Biochemist: The target is a Barwin domain-containing protein from Xylariales: MFSLTKIVAAVGLVATSAVAFTGDLTHYDAGLGACGWTNTASDMIVALAIAQYGTDANPNNAAVCGKQIAINYNGKTVVAEVVDKCWGCASGDIDVSNAVFSQLTDLGVGRVQVTWDFI

The starting nanobody, numbered sequentially, is: QVQLQESGGGLVQAGGSLRLSCAASGRTFSDFAMGWFRQAPGKEREFVTAIDRSGVYKNYADSVKGRFTISRDNAKNTAYLQMNSLKPEDTAVYYCAGEDRGGGSSDNRWNYWGQGTQVTVSS

Here is the predicted structure of the unmutated complex.
């Protein structure tokens, strides 16, 4: 339920607009991902930390494969599709294509803190 | 500038055990995940197991579940692969690998590789 004056996206008092995840945003070179697809730097894609991706024996079977996330940074929101897992990420961190990262900030920054959630 | 060095390979009879070690140098070990891959003659290199930076999350290939255990000791900058109940089909060169994160990573997210250690399981 969208708030009218008190709540949009969820809430009558000020219901907590809980951000599901907070973590670092980085960018990586796309290629063959854990979901079994091959992507390029221009695709709007994300690799999730293992805590969110899961540990299915066949990573192609992860329930998160193909789901979308919304990434928020400095008033900007960008959508990315889950295609990969990131063993080197801490829980809540996300590693995105250059296309996603550059829509939020300059690639040369390298790492910024963001919020994000599944949509 | 990360260097990985495997040790502990060798010849073992089927049903036996080996413990592989992977010593890391050149960067803070707790900043990257560790994994083990293997390559048998005439086959492509295949994933065996991985452990995240914290040591909490682990994954195993189906062929090794219940027999192999990955661990890491961040104080010693070393990852381990305990291999129990070894079978002839486990014969391969075993490689340890490291994955960091951030820009510039190759298509293979595993950025750092050791030279490999031979494991031979005789029947």
């Amino acid at each position: 339920m969208f708030s009218l004056t008190k709540i949009v996206a969820a809430v009558g008092l000020v219901a907590t607009s809980a951000v599901a995840f907070t973590g670092d945003l980085t960018h990586y070179d796309a290629g063959l991902g854990a979901c079994g697809w091959t992507n390029t730097a221009s695709d709007m894609i994300v690799a999730l930390a293992i805590a969110q991706y899961g540990t299915d024996a066949n990573p192609n079977n992860a329930a998160v494969c193909g789901k979308q996330i919304a990434i928020n940074y400095n008033g900007k929101t960008v959508v990315a599709e889950v295609v990969d897992k990131c063993w080197g990420c801490a829980s809540g961190d996300i590693d995105v294509s250059n296309a996603v990262f550059s829509q939020l900030t300059d690639l040369g920054v390298g790492r910024v803190q963001v919020t994000w959630d599944f949509i | 500038q990360v260097q990985l060095q495997e040790s502990g390979g060798g010849l073992v009879q089927a049903g036996g055990s080996l413990r592989l070690s992977c010593a890391a140098s050149g960067r803070t070990f707790s900043d990257f995940a560790m994994g083990w891959f293997r390559q048998a003659p005439g086959k492509e290199r295949e994933f065996v197991t991985a452990i995240d930076r914290s040591g909490v999350y682990k994954n195993y290939a189906d062929s090794v579940k219940g027999r192999f255990t990955i661990s890491r000791d961040n104080a010693k900058n070393t990852a381990y692969l305990q291999m129990n109940s070894l079978k002839p089909e486990d014969t391969a060169v075993y490689y340890c690998a490291g994955e960091d994160r951030g820009g510039g990573s190759s298509d293979n997210r595993w950025n750092y590789w050791g030279q490999g250690t031979q494991v031979t399981v005789s029947s």

Structural biologist: All structures and binding effects here are computed, and none has been tested experimentally.

Biochemist: What does the first round's swap, G104V in the binder's CDR3, do?

Structural biologist: Predicted binding is about unchanged, so the start remains the working design. Glycine only grazes target H27 and D29, and valine only grazes D29. Nearby binder serines gain hydrogen bonds to target L32, without evident benefit.

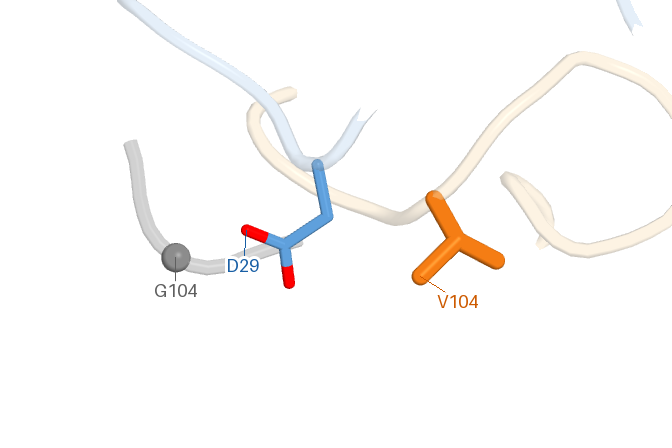
G104V beside target D29, with the old binder overlaid on the new pose, the old residue gray, the new orange and the target blue. Each close-up shows one of several predicted models, with close polar atoms joined by dashes; the text goes by what most predictions agree on, which may be fewer bonds.

Biochemist: And R101P, in the same loop?

Structural biologist: It is predicted to bind more tightly and becomes the working design. Arginine hydrogen-bonds to target D24 and T26 and forms a salt bridge with D93, but lies near the positively charged R111. Proline gives up those bonds and rests against target C86, G88 and C89. Its compact ring may fit well enough to compensate.

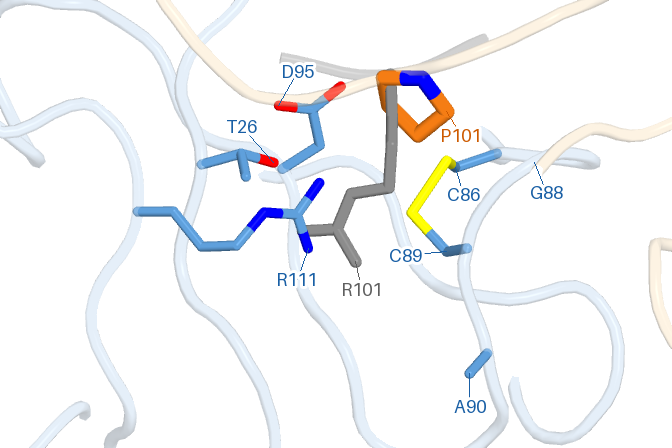
R101P among target T26, C86, G88, C89 and R111.

Biochemist: What about D52Y, E99D and D107S together?

Structural biologist: The trio is predicted to bind more weakly and is dropped. In CDR2, position 52 goes from leaning on target W87 to skimming it. In CDR3, D99 keeps glutamate's hydrogen bonds to the target backbone, and 107 stays peripheral. Looser contact with W87 may matter, but no swap is isolated.

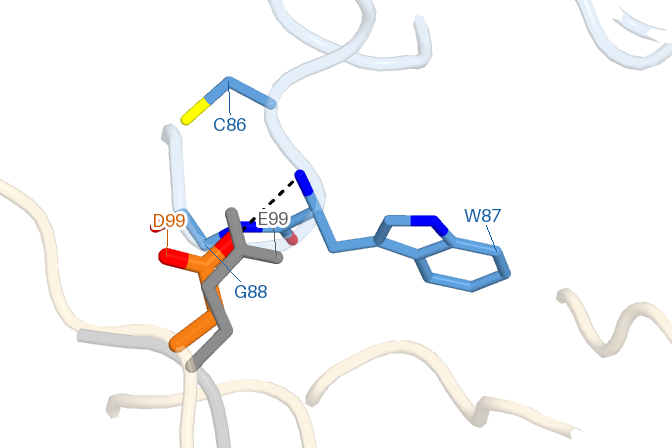
E99D beside target C86, W87 and G88.

Biochemist: How does A33G in CDR1 fare?

Structural biologist: It is predicted to bind more tightly, so it carries forward. Losing the methyl group reduces contact with target W87, but binder R53 gains a backbone hydrogen bond to that residue and contacts with target C89 and A90. The extra room may let CDR2 settle closer.

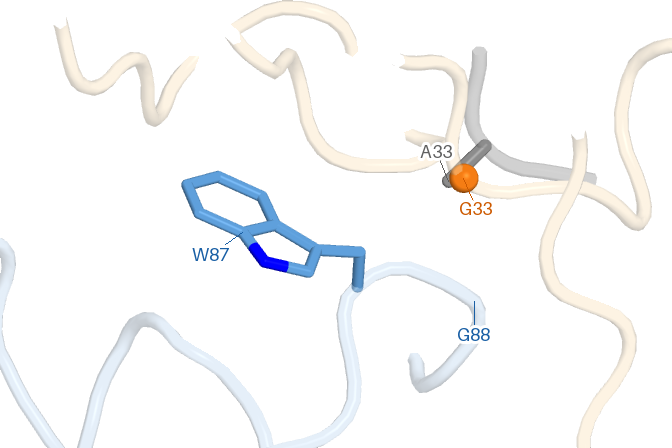
A33G beside target W87 and G88.

Biochemist: And R53I in CDR2?

Structural biologist: Predicted binding stays level, and arginine remains. Isoleucine loses a hydrogen bond to target G88 but preserves the backbone bond to W87 and the packing along G88, C89 and A90. Charge seems dispensable in this pose.

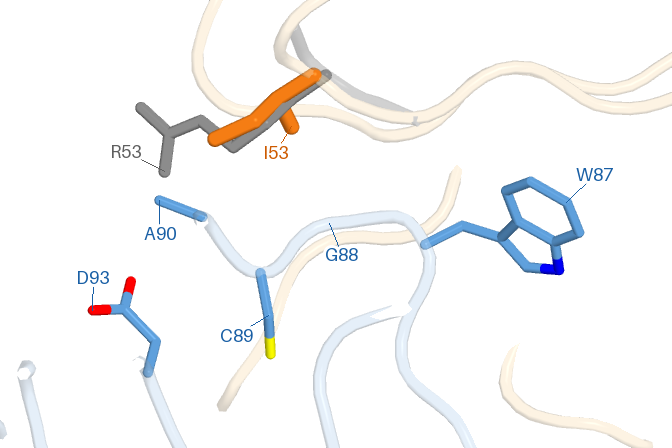
R53I with target W87, G88, C89, A90 and D93.

Biochemist: What comes of G102A in CDR3?

Structural biologist: It is predicted to bind about as tightly and is not kept. Glycine brushes target T26, H27 and D95, while alanine brushes R111, so the added methyl finds little to hold.

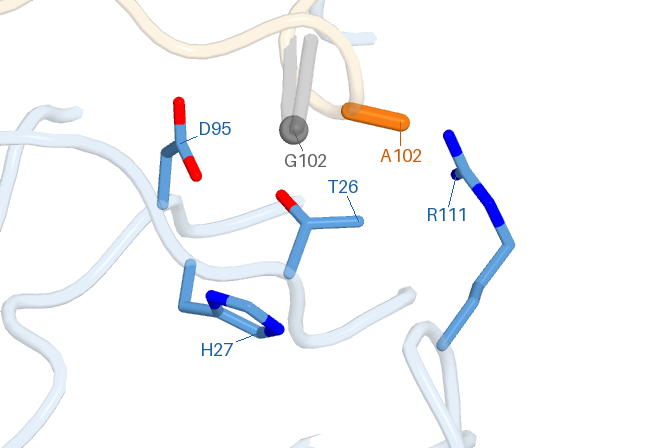
G102A near target T26, H27, D95 and R111.

Biochemist: And K58T in CDR2?

Structural biologist: This variant is predicted to bind more tightly and takes over as the working design. Both lysine and threonine make only glancing contact with target T55 and W87, which leaves the gain unexplained.

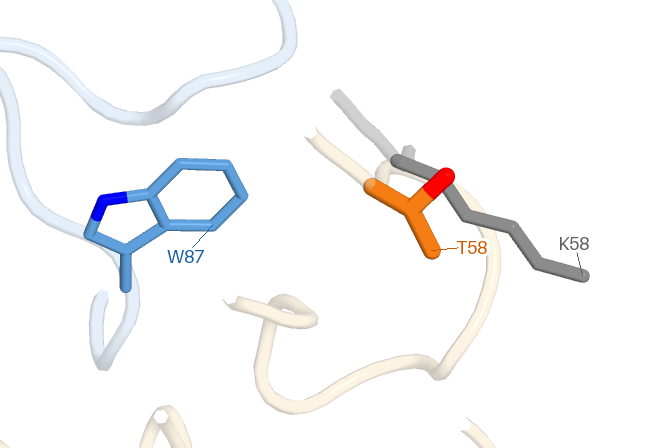
K58T near target W87.

Biochemist: What does F29L in CDR1 do?

Structural biologist: Expected binding hardly moves, so phenylalanine stays. Neither side chain touches the target consistently. Elsewhere, binder D52 picks up target I50, while binder R53 lets go of target A90.

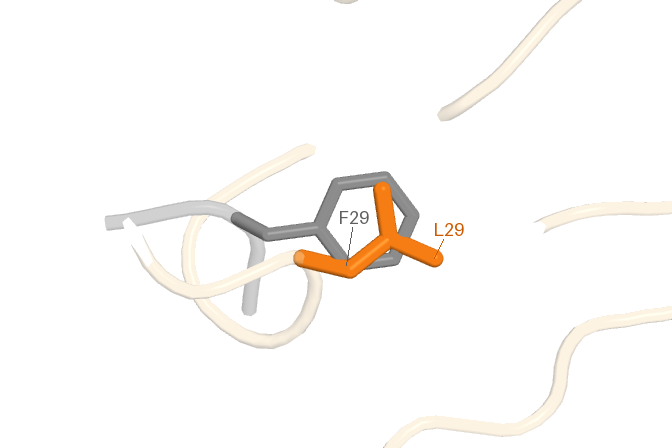
F29L, with no target residue close enough to draw.

Biochemist: How about A50Y in CDR2?

Structural biologist: It is predicted to bind far more weakly and is discarded. Alanine sits directly against target W87, whereas the tyrosine variant cannot be placed reliably on the target. I infer that the large ring lacks room there.

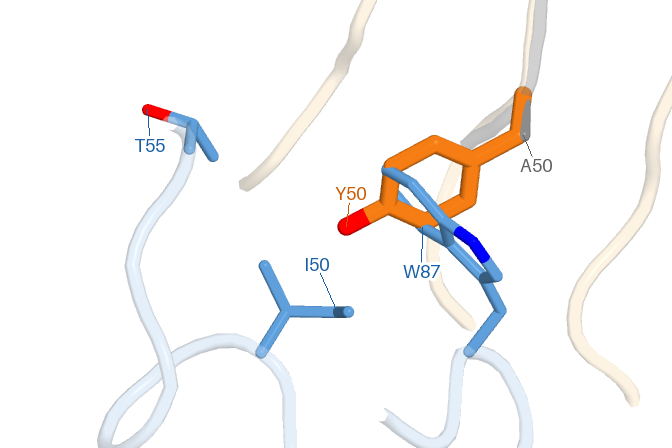
A50Y overlaid on the earlier design's pose, with target I50, T55 and W87.

Biochemist: Back in CDR3, what about P101K?

Structural biologist: Predicted binding is comparable, and proline stays. Lysine gives up proline's packing against target C86 and G88 for salt bridges with D24 and D93, while approaching the like-charged R111. These effects may balance, so positive charge alone cannot explain arginine's poorer showing.

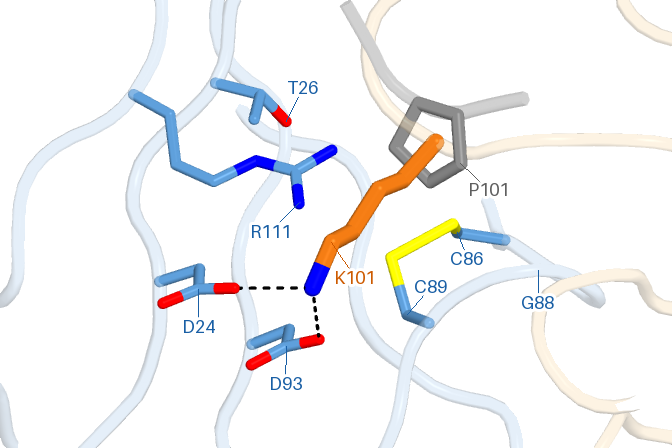
P101K among target D24, C86, G88, D93 and R111.

Biochemist: What happens in the round combining Y57H, E99W and N108F?

Structural biologist: The combination is predicted to bind more tightly, and all three swaps carry forward. In CDR2, H57 keeps tyrosine's contacts with target I50 and A51 but loses T55. In CDR3, W99 lies across target C86, W87 and G88 without glutamate's hydrogen bonds, while F108 loses asparagine's bond to target L32 and has no lasting partner.

Binder framework residue F47 also reaches target W87, and binder R53 gains a salt bridge with target D24. Aromatic packing around W87 may help, though no single swap can take the credit.

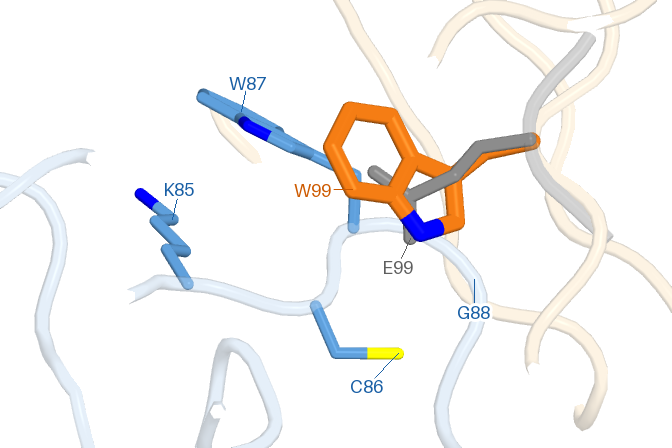
E99W beside target K85, C86, W87 and G88.

Biochemist: And P101Y?

Structural biologist: That variant is predicted to bind much more weakly, so proline remains. Proline nestles against target C86, G88 and C89, but with tyrosine no dependable binding arrangement emerges. A bulky, rigid side chain probably fits poorly here.

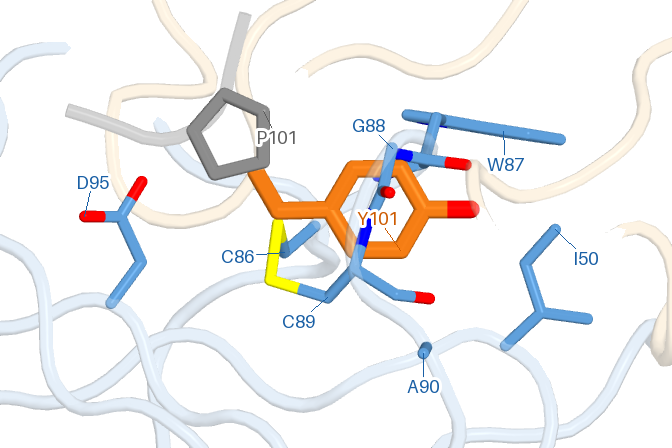
P101Y overlaid on the earlier design's pose, with target C86, W87, G88 and C89.

Biochemist: What does N59Q in CDR2 do?

Structural biologist: It is predicted to bind more tightly and joins the working design. Glutamine retains asparagine's contacts with target T55 and W87 and its hydrogen bond to K85, and adds one to the T55 backbone. The extra methylene plausibly supplies the reach.

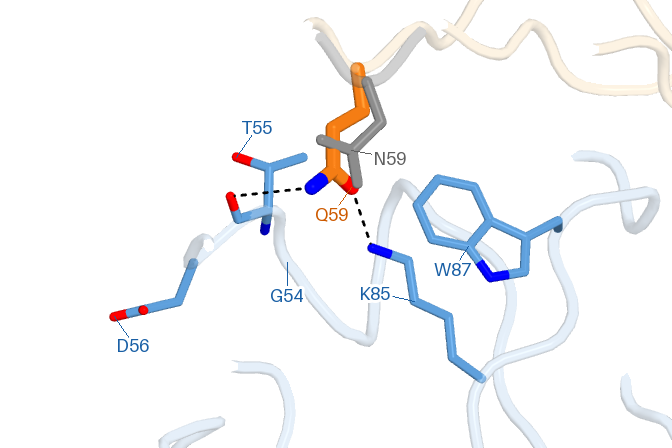
N59Q among target T55, D56, K85 and W87.

Biochemist: How do S54N, H57F and S105F fare together?

Structural biologist: The variant is predicted to bind far more weakly, and none is kept. Positions 54 and 57 retain their contacts, and F105 in CDR3 presses closer to target D29. However, binder F47 loses target W87, and binder R53 loses its bridge to target D24. That rearrangement may be costly, but I cannot assign it to one swap.

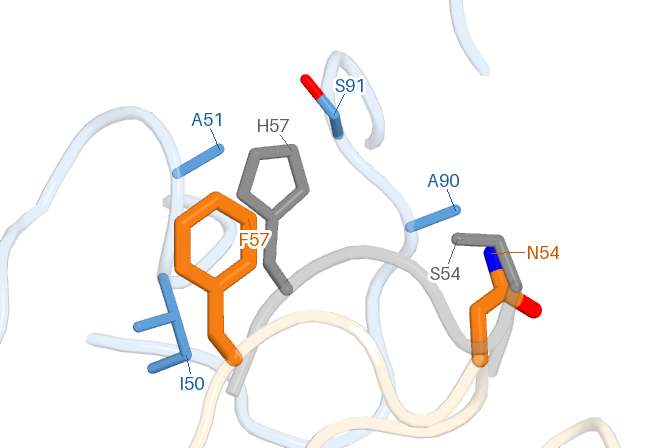
H57F and S54N with target I50, A51, A90 and S91.

Biochemist: And D52T alone?

Structural biologist: It too is predicted to bind far more weakly, so aspartate stays. Aspartate touches target A90, whereas threonine meets I50 and W87. Again binder F47 loses target W87 and binder R53 loses target D24, along with its backbone bond to G88. Aspartate may help position its neighbors.

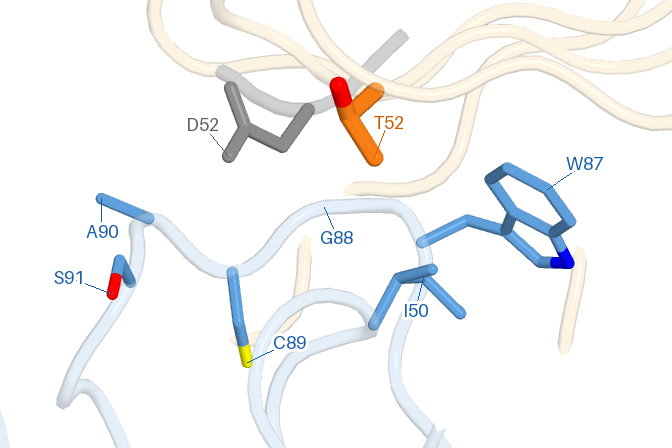
D52T among target I50, W87, G88 and A90.

Biochemist: What about P101H?

Structural biologist: With histidine, the nanobody is predicted to bind more weakly, so the swap is dropped. It touches target T26 but abandons proline's hold on C86, G88 and C89. Unlike lysine, it makes no salt bridges that might offset the loss.

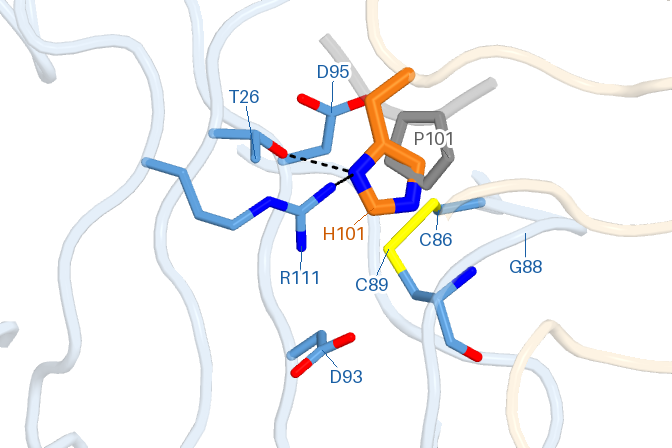
P101H among target T26, C86, G88 and C89.

Biochemist: And S54N, G102K and S106T together?

Structural biologist: This set is predicted to bind more weakly, leaving the working design unchanged. Binder N54 gains firmer contact with target A90, and binder T106 only skims the surface. K102 reaches target T26 and G110 but loses glycine's backbone hydrogen bond to D95, while binder R53 loses its backbone bond to target G88. Those bonds may outweigh the new contacts, though the swaps' effects cannot be separated.

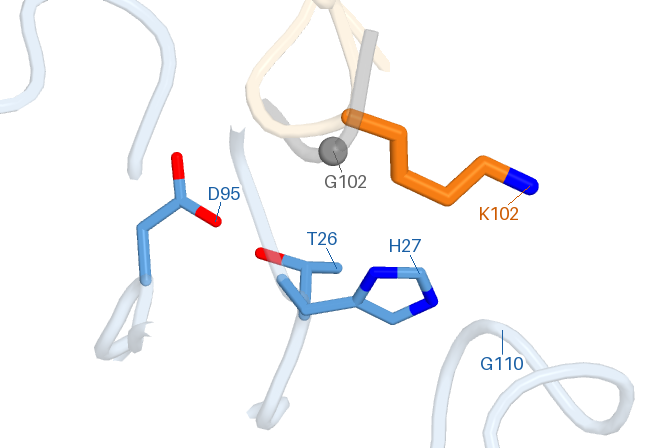
G102K near target T26, H27, D95 and G110.

Biochemist: Which design is best overall?

Structural biologist: The one carrying A33G, Y57H, K58T, N59Q, E99W, R101P and N108F. It is predicted to bind far more tightly than the start, with a confidently modeled interface: QVQLQESGGGLVQAGGSLRLSCAASGRTFSDFGMGWFRQAPGKEREFVTAIDRSGVHTQYADSVKGRFTISRDNAKNTAYLQMNSLKPEDTAVYYCAGWDPGGGSSDFRWNYWGQGTQVTVSS

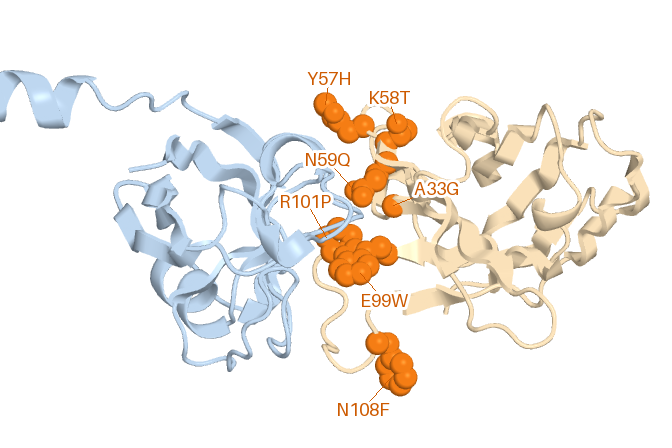
The final complex, with the target pale blue, the binder pale orange and side chains that differ from the start as orange spheres.

Biochemist: So what does this target want from a binder?

Structural biologist: The predictions favor surrounding target W87 and following the neighboring stretch from C86 to A90. Binder F47, W99 and W110 supply aromatic surfaces, small residues at 33 and 50 appear to leave room, and proline at 101 fits against the target's C86, G88 and C89, with lysine a comparable alternative.

Around that core, they favor binder Q59 hydrogen-bonding to target T55 and K85, and binder D52 against target A90. In the final pose, binder R53 pairs with target D24 and D93, binder H57 covers target I50 and A51, and the backbone of binder G102 bonds to target D95.

They disfavor tyrosine at binder position 50, tyrosine or histidine at 101, threonine at 52, and combinations that gain peripheral contacts while disturbing this arrangement.